# Tuning a nanobody against a divalent ion tolerance protein

Target, a divalent ion tolerance protein from Sphingomonadaceae: MNDIALLFSTFPSRVEAERVAETVLTERLAACVNILAPCHSIYRWQGAIERGDEVPALFKTVPQLAGQLRDRIAALHPYDLPTIEAWPVSAAAAVSDWIAAETG

Starting nanobody: QVQLQESGGGLVQAGGSLRLSCVASGRYSDSSYMVWFRQAPGKERKFVAAIKDDDTGYAESVKGRFTISRDNAKNTVHLQMNSLKPEDTAVYYCHSVDASEGAAYWGKGTQVTVSS

In silico complex, binder last:
């Protein structure tokens, strides 16, 4: 088992999620992006509870690129203050090898 | 190799409009996004708008005020900026990524200053 990095962010639409995904894949900052079914978000913003539909996406990369990928997703993101969470996960060696071969 | 040249920046009063242009020269792929970024003083470059084929995307802060468009006959991308605000003040950069090289291309930038 070898570590990879997962990054998570939500987008206002599938089109925006696809744009960001295709960009970071082309730039070899991520090896894979899973764009998920829409979710209903409920959150606090500027003292109020807000709600809206969003499209979540999971980005997969090597740990050493996680910071660069986070910064790039933030720069590409349509939101002014996007939430982008990152965490290490274990993967089978063949999976981590594939991710390493497709990034950098 | 792609070269990008921005034009159309300047000084405008709040509420006014400007139209930016980005002319691409050299090898160009229509499978790549053409993207506008901006960099306000003391901040990082931030996404403004993008176009690929007929698909467009906008930053939340400019949606409804800015319109990106492409003129394929002139290899030119435009950013129509309406209802400008002082917080739109920035250097605006045209950007593209060449998928075959994985390389990022940036223009030199054009200054937009919006006075209150």
């Amino acid at each position: 088992m070898n570590d990879i990095a997962l990054l998570f962010s939500t987008f206002p639409s599938r089109v925006e999620a696809e744009r960001v995904a295709e960009t970071v894949l082309t730039e070899r900052l991520a090896a894979c992006v899973n764009i998920l079914a829409p979710c209903h978000s409920i959150y606090r913003w500027q003292g109020a509870i807000e709600r809206g539909d969003e499209v979540p996406a999971l980005f997969k990369t090597v740990p050493q690129l996680a910071g660069q990928l986070r910064d790039r997703i933030a720069a590409l993101h349509p939101y002014d203050l996007p939430t982008i969470e990152a965490w290490p996960v274990s993967a089978a060696a063949a999976v981590s090898d594939w991710i390493a071969a497709e990034t950098g | 190799q792609v070269q990008l040249q921005e034009s159309g920046g300047g000084l405008v009063q709040a509420g006014g409009s400007l139209r930016l242009s980005c002319v691409a020269s050299g090898r160009y792929s229509d499978s790549s996004y053409m993207v506008w970024f901006r960099q306000a003083p003391g901040k990082e470059r931030k996404f403004v708008a993008a176009i690929k084929d007929d698909d467009t995307g906008y930053a939340e802060s400019v949606k409804g005020r800015f319109t990106i468009s492409r003129d394929n006959a002139k290899n030119t991308v435009h950013l129509q900026m309406n209802s400008l605000k002082p917080e739109d003040t920035a250097v605006y950069y045209c950007h593209s990524v060449d998928a075959s090289e994985g390389a990022a291309y940036w223009g030199k930038g054009t200054q937009v200053t919006v006075s209150s």

The target site comprised two helical stretches, V15 to E27 and D71 to L76, and the H77 to D80 loop. The nanobody's CDRs faced mainly the first stretch, while its framework covered the rest. Nanobody numbering here is sequential.

Nothing was measured in a lab, so all structures and binding effects are computed predictions. Each variant changed the nanobody and was compared with the parent sequence, meaning the best design up to then.

## CDR1, CDR2 and the first helix

The first variant was Y33→F/G57→A. Y33 lay against target R19 and E22, and G57 grazed target E16. The result was predicted to bind about as tightly as the parent sequence, which stayed. F33 packed on target V15 and R19, and A57 on E16, but hydrogen bonds from nanobody K46 and H95 disappeared, perhaps cancelling any gain.

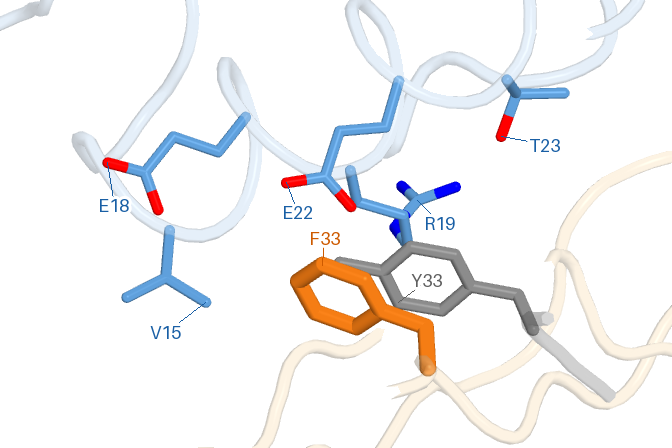
Y33→F beside target V15, E18, R19, E22 and T23, with the old side chain gray, the new one orange and target residues blue. Only one of the repeated predictions is pictured each time, with dashes for its possible hydrogen bonds; the discussion ignores those that don't recur across predictions.

K52→R altered a lysine that formed a salt bridge with target E22. With this change, the nanobody was expected to bind more strongly, and it became the parent sequence. The bridge remained; arginine's broad guanidinium group may simply have met the carboxylate at a better angle.

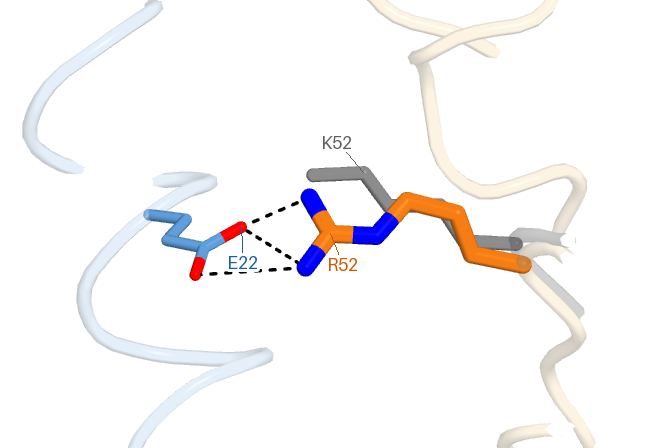
K52→R with target E22.

Y33→F/R52→Q replaced both the tyrosine on target R19 and the arginine paired with target E22. Our model estimated that this greatly diminished binding. No reliable pose emerged. Glutamine cannot form a salt bridge, which may have mattered, but its effect was not isolated.

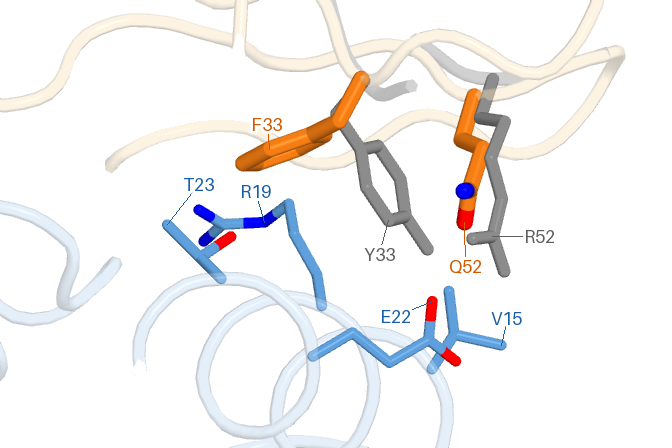
Y33→F/R52→Q laid onto the earlier pose, with target V15, R19, E22 and T23.

R52→H/Y58→F changed that arginine again, along with a tyrosine whose backbone hydrogen-bonded to target E16. I'd call the pair about neutral for predicted binding, and it was not kept. H52 made no lasting contact and F58 only brushed target E16 and P78. Nanobody Y33 picked up packing on E22, possibly compensating, so the bridge was not indispensable.

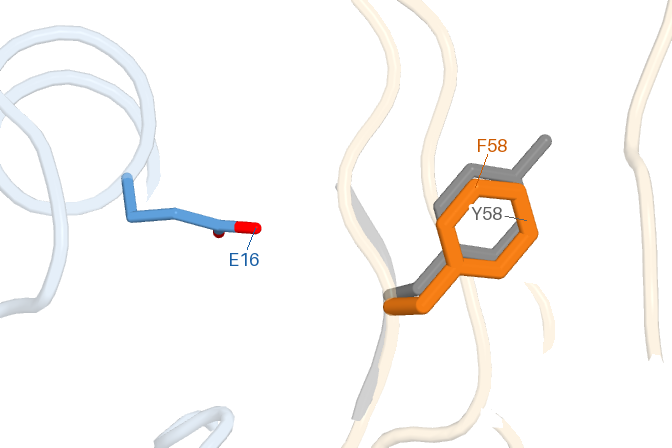
Y58→F with target E16.

Y33→F/G102→L combined the tyrosine on target R19 with a CDR3 glycine that skimmed target T26 and E27. In the predictions, it strongly favored complex formation, giving a new parent sequence. F33 packed on target V15, E18 and R19, while L102 hardly reached T26. Nanobody R52 gained a bridge to E18 and A99 settled on E22, although K46 and Y58 lost hydrogen bonds. The binder may have seated better on the helix, but neither change can take sole credit.

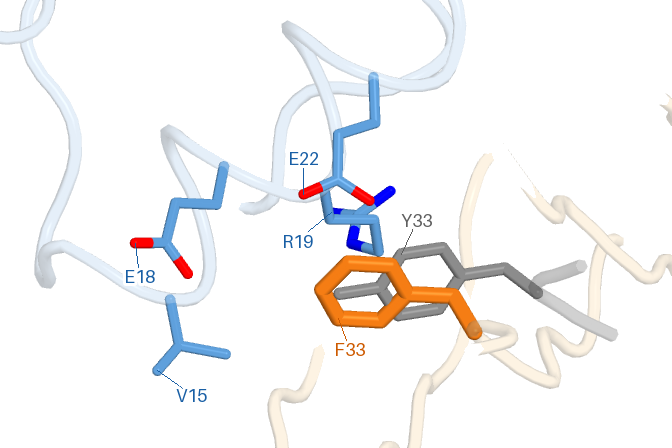
Y33→F with target V15, E18, R19 and E22.

## The target loop and the CDR3 contacts

A59→F enlarged a residue in faint contact with target P78. Its computed effect on binding was detrimental, so it was dropped. F59 did pack on target Y79, and the contacts don't explain the loss.

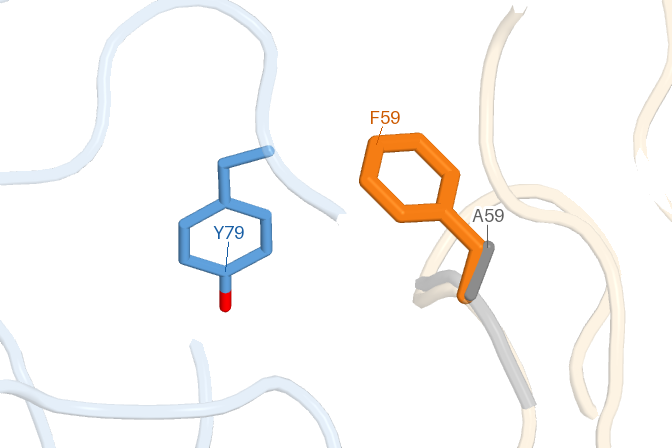
A59→F with target Y79, the old binder laid onto the new pose.

A59→F/A104→Q changed the same alanine plus another that grazed target T26. This was modelled as a far looser binder than the parent sequence. The pose differed, with F59 on target Y79 and Q104 lacking a steady partner. Adding glutamine apparently made matters worse in this background.

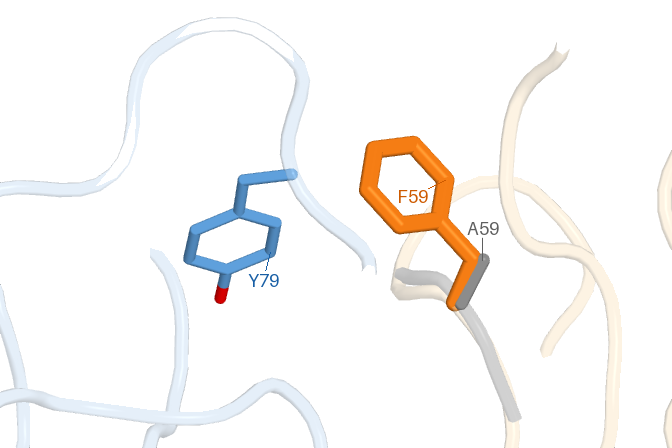
A59→F with target Y79, the old binder superposed on the new pose.

V97→N replaced a valine resting on target T23. So changed, the nanobody was predicted to bind less strongly, and the valine stayed. N97 hydrogen-bonded to T23 and packed on T26, and nanobody E60 gained contact with target D80. However, F33 lost target E18 and A99 lost E22, which may have outweighed those gains.

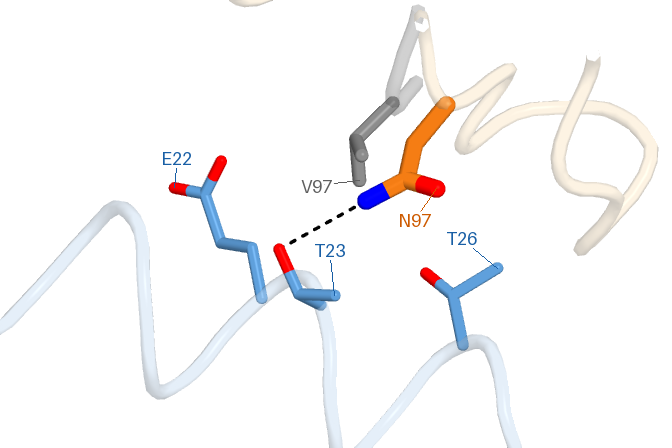
V97→N with target E22, T23 and T26.

V97→N/A104→Q changed the valine on target T23 together with the alanine near T26. Our model estimated that this boosted binding, and it became the parent sequence. N97 now hydrogen-bonded to target T26 and the E22 backbone, while Q104 packed on T26 and E27 and hydrogen-bonded to E27. Since V97→N alone had hurt, glutamine made the difference here, probably by completing a polar network at the helix end.

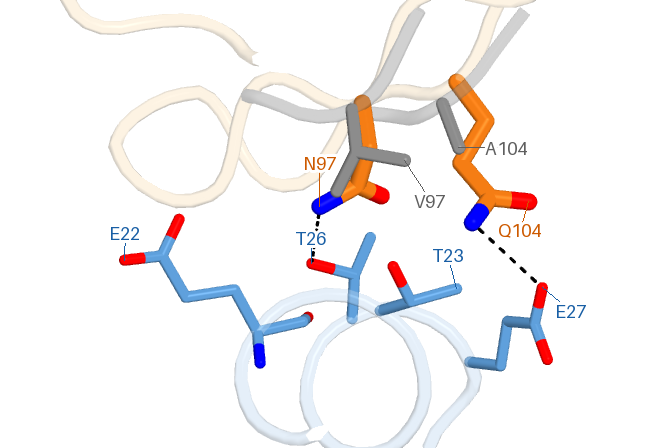
V97→N/A104→Q with target E22, T23, T26 and E27.

## Along the helix face and its margins

D55→V replaced an aspartate packed against target V15. I'd call it a heavy loser for predicted binding. No dependable pose was found. Valine looks like a natural partner for V15, but aspartate may have supported a CDR2 turn that a β-branched residue could not.

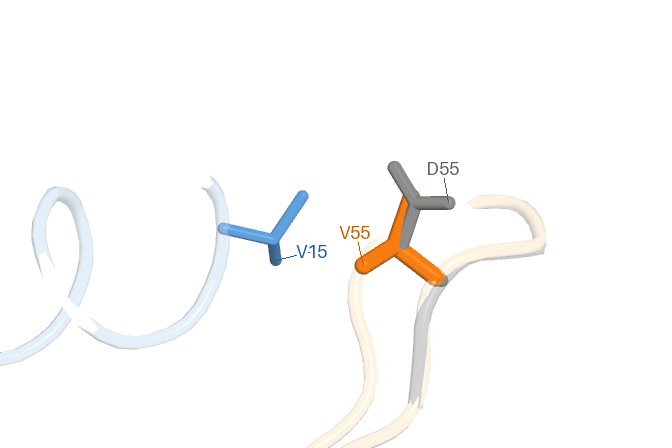
D55→V laid onto the earlier pose, with target V15.

A103→S added a hydroxyl to a residue just brushing target T26. In the model, it left complex formation essentially unaffected, and it was not adopted. S103 remained marginal. Nanobody N97 lost its packing and hydrogen bond with T26, suggesting that those contacts were not essential.

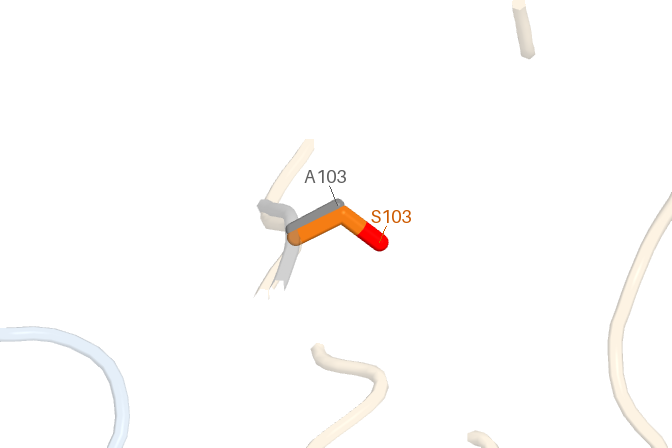
A103→S, with no target residue close enough to draw.

D30→S/Q104→L changed an aspartate with no steady target contact and the glutamine bonded to target E27. The predicted effect was severely detrimental. The complex had no trustworthy pose. Leucine cannot make that hydrogen bond, though removing D30 could also have disturbed CDR1.

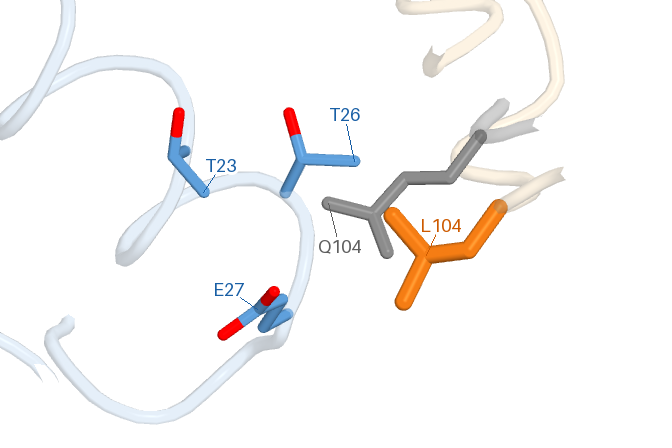
Q104→L with target T23, T26 and E27.

F33→L/Y58→W replaced the ring on target V15 and R19 and a tyrosine now only grazing target E16 and P78. The variant came out as a much looser binder in the predictions, with no convincing pose. Losing the flat ring or accommodating the bulky tryptophan could each have been responsible.

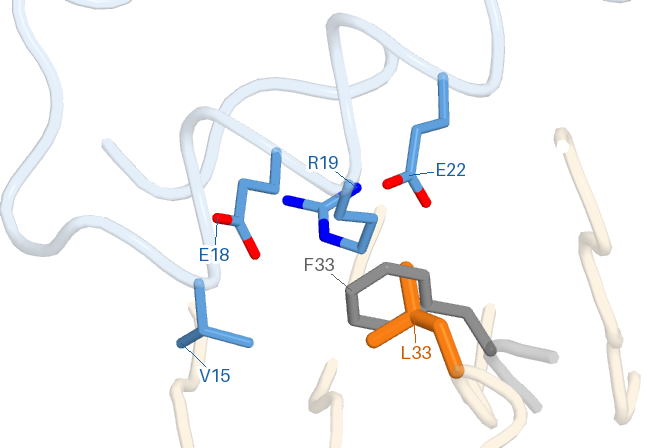
F33→L with target V15, E18, R19 and E22.

V35→Q/A50→E changed two small residues in light contact with target R19. With both changes, the nanobody was expected to bind far less strongly. It could not be placed reliably. Glutamate might seem a good match for R19, but two longer polar side chains may not have fitted.

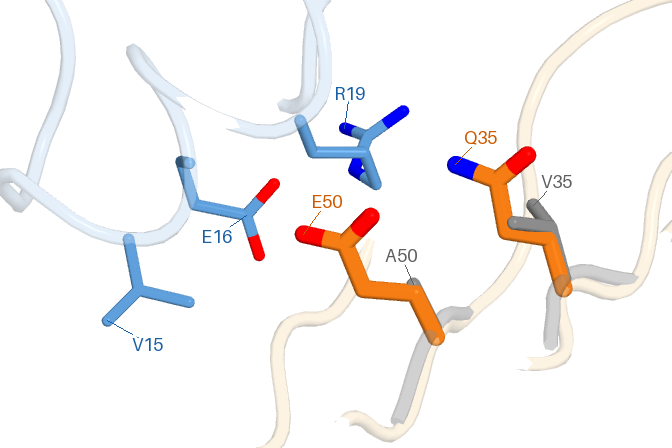
V35→Q/A50→E laid onto the earlier pose, with target V15, E16 and R19.

A103→K/Q104→Y replaced the alanine near target T26 and the glutamine on T26 and E27. Our model estimated that binding fell sharply. K103 found no salt bridge, and Y104 kept the packing but lost the hydrogen bond. That again suggested a role for the amide, although lysine may have contributed.

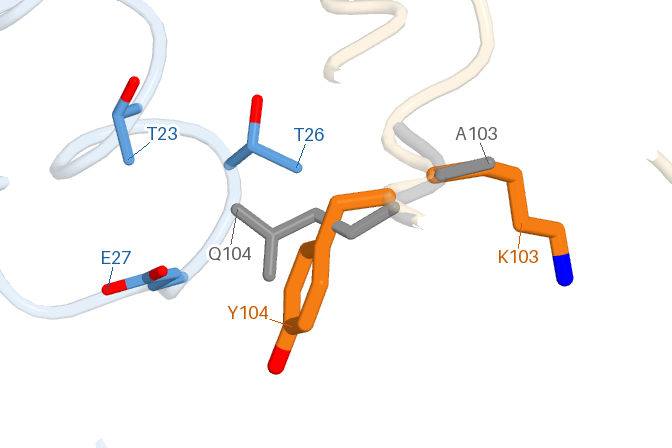
A103→K/Q104→Y with target T23, T26 and E27.

S100→D put a charge on a residue without a consistent target contact. I'd call it neutral for modelled binding, and the parent sequence stood. D100 found no partner either, presumably facing solvent.

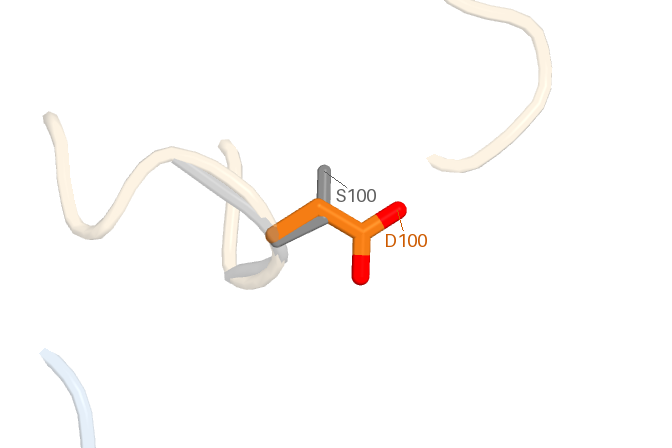
S100→D, with no target residue near enough to show.

Y58→M removed the ring at the fringe of target E16 and P78. By the predictions, complex formation likely stayed much the same, and the change was not retained. M58 made the same faint contacts, so the ring apparently contributed little.

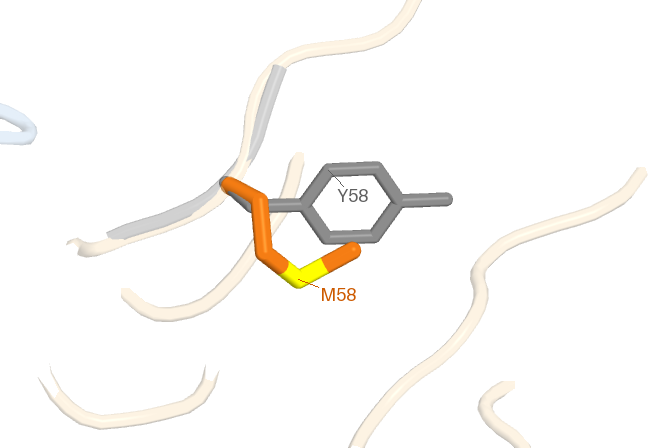
Y58→M, with no target residue within drawing range.

A50→L enlarged the alanine beside target R19. Its computed effect was strongly detrimental, and no credible pose remained. Both larger residues tried here appeared in variants that lost the pose, which suggests a shortage of room.

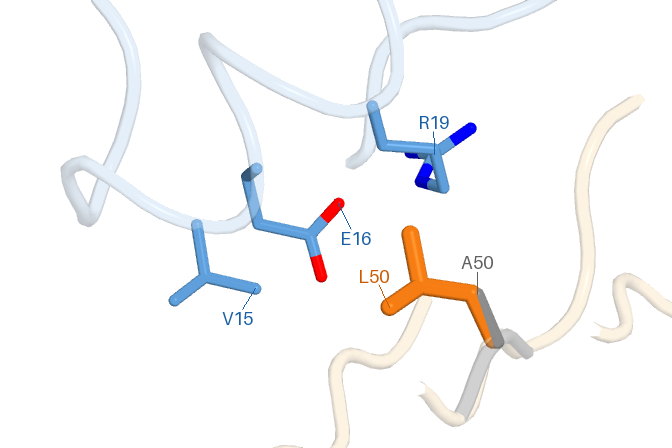
A50→L laid onto the earlier pose, with target V15, E16 and R19.

## What this target wants from a binder

The best design carried Y33→F/K52→R/V97→N/G102→L/A104→Q and was predicted to bind far better than the starting nanobody, with a confidently modelled interface.

Final nanobody: QVQLQESGGGLVQAGGSLRLSCVASGRYSDSSFMVWFRQAPGKERKFVAAIRDDDTGYAESVKGRFTISRDNAKNTVHLQMNSLKPEDTAVYYCHSNDASELAQYWGKGTQVTVSS

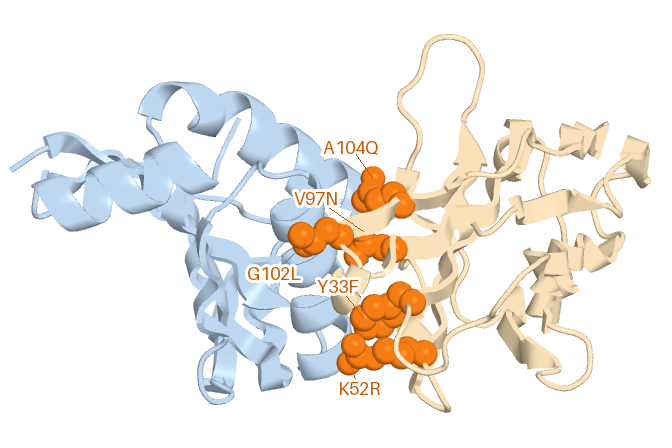
The final complex, with the target pale blue, the binder pale orange and side chains differing from the start as orange spheres.

Along the first helix, the predictions favor an aromatic ring at nanobody 33 against target V15 and R19, arginine at 52 bridging E18 and E22, and aspartate at 55 beside V15. Nanobody A99 packed on E22. At the helix end, they favor N97 and Q104 together, offering amides to the target's E22 backbone, T26 and E27. L102 arrived with a large predicted gain, but its own role remained unclear.

The unchanged framework held the rest. Nanobody F37 and F47 covered target L76, with F47 also on R19 and P78, while backbone hydrogen bonds linked F47 to target A75, E60 to P78 and S61 to D80.

The predictions argue against enlarging nanobody A50 or A59, putting valine at 55, or introducing N97 alone. Replacing F33, V35 or Q104 also looked risky, though each was replaced only alongside another change. Methionine at 58, aspartate at 100 and serine at 103 were tolerated but offered no predicted gain.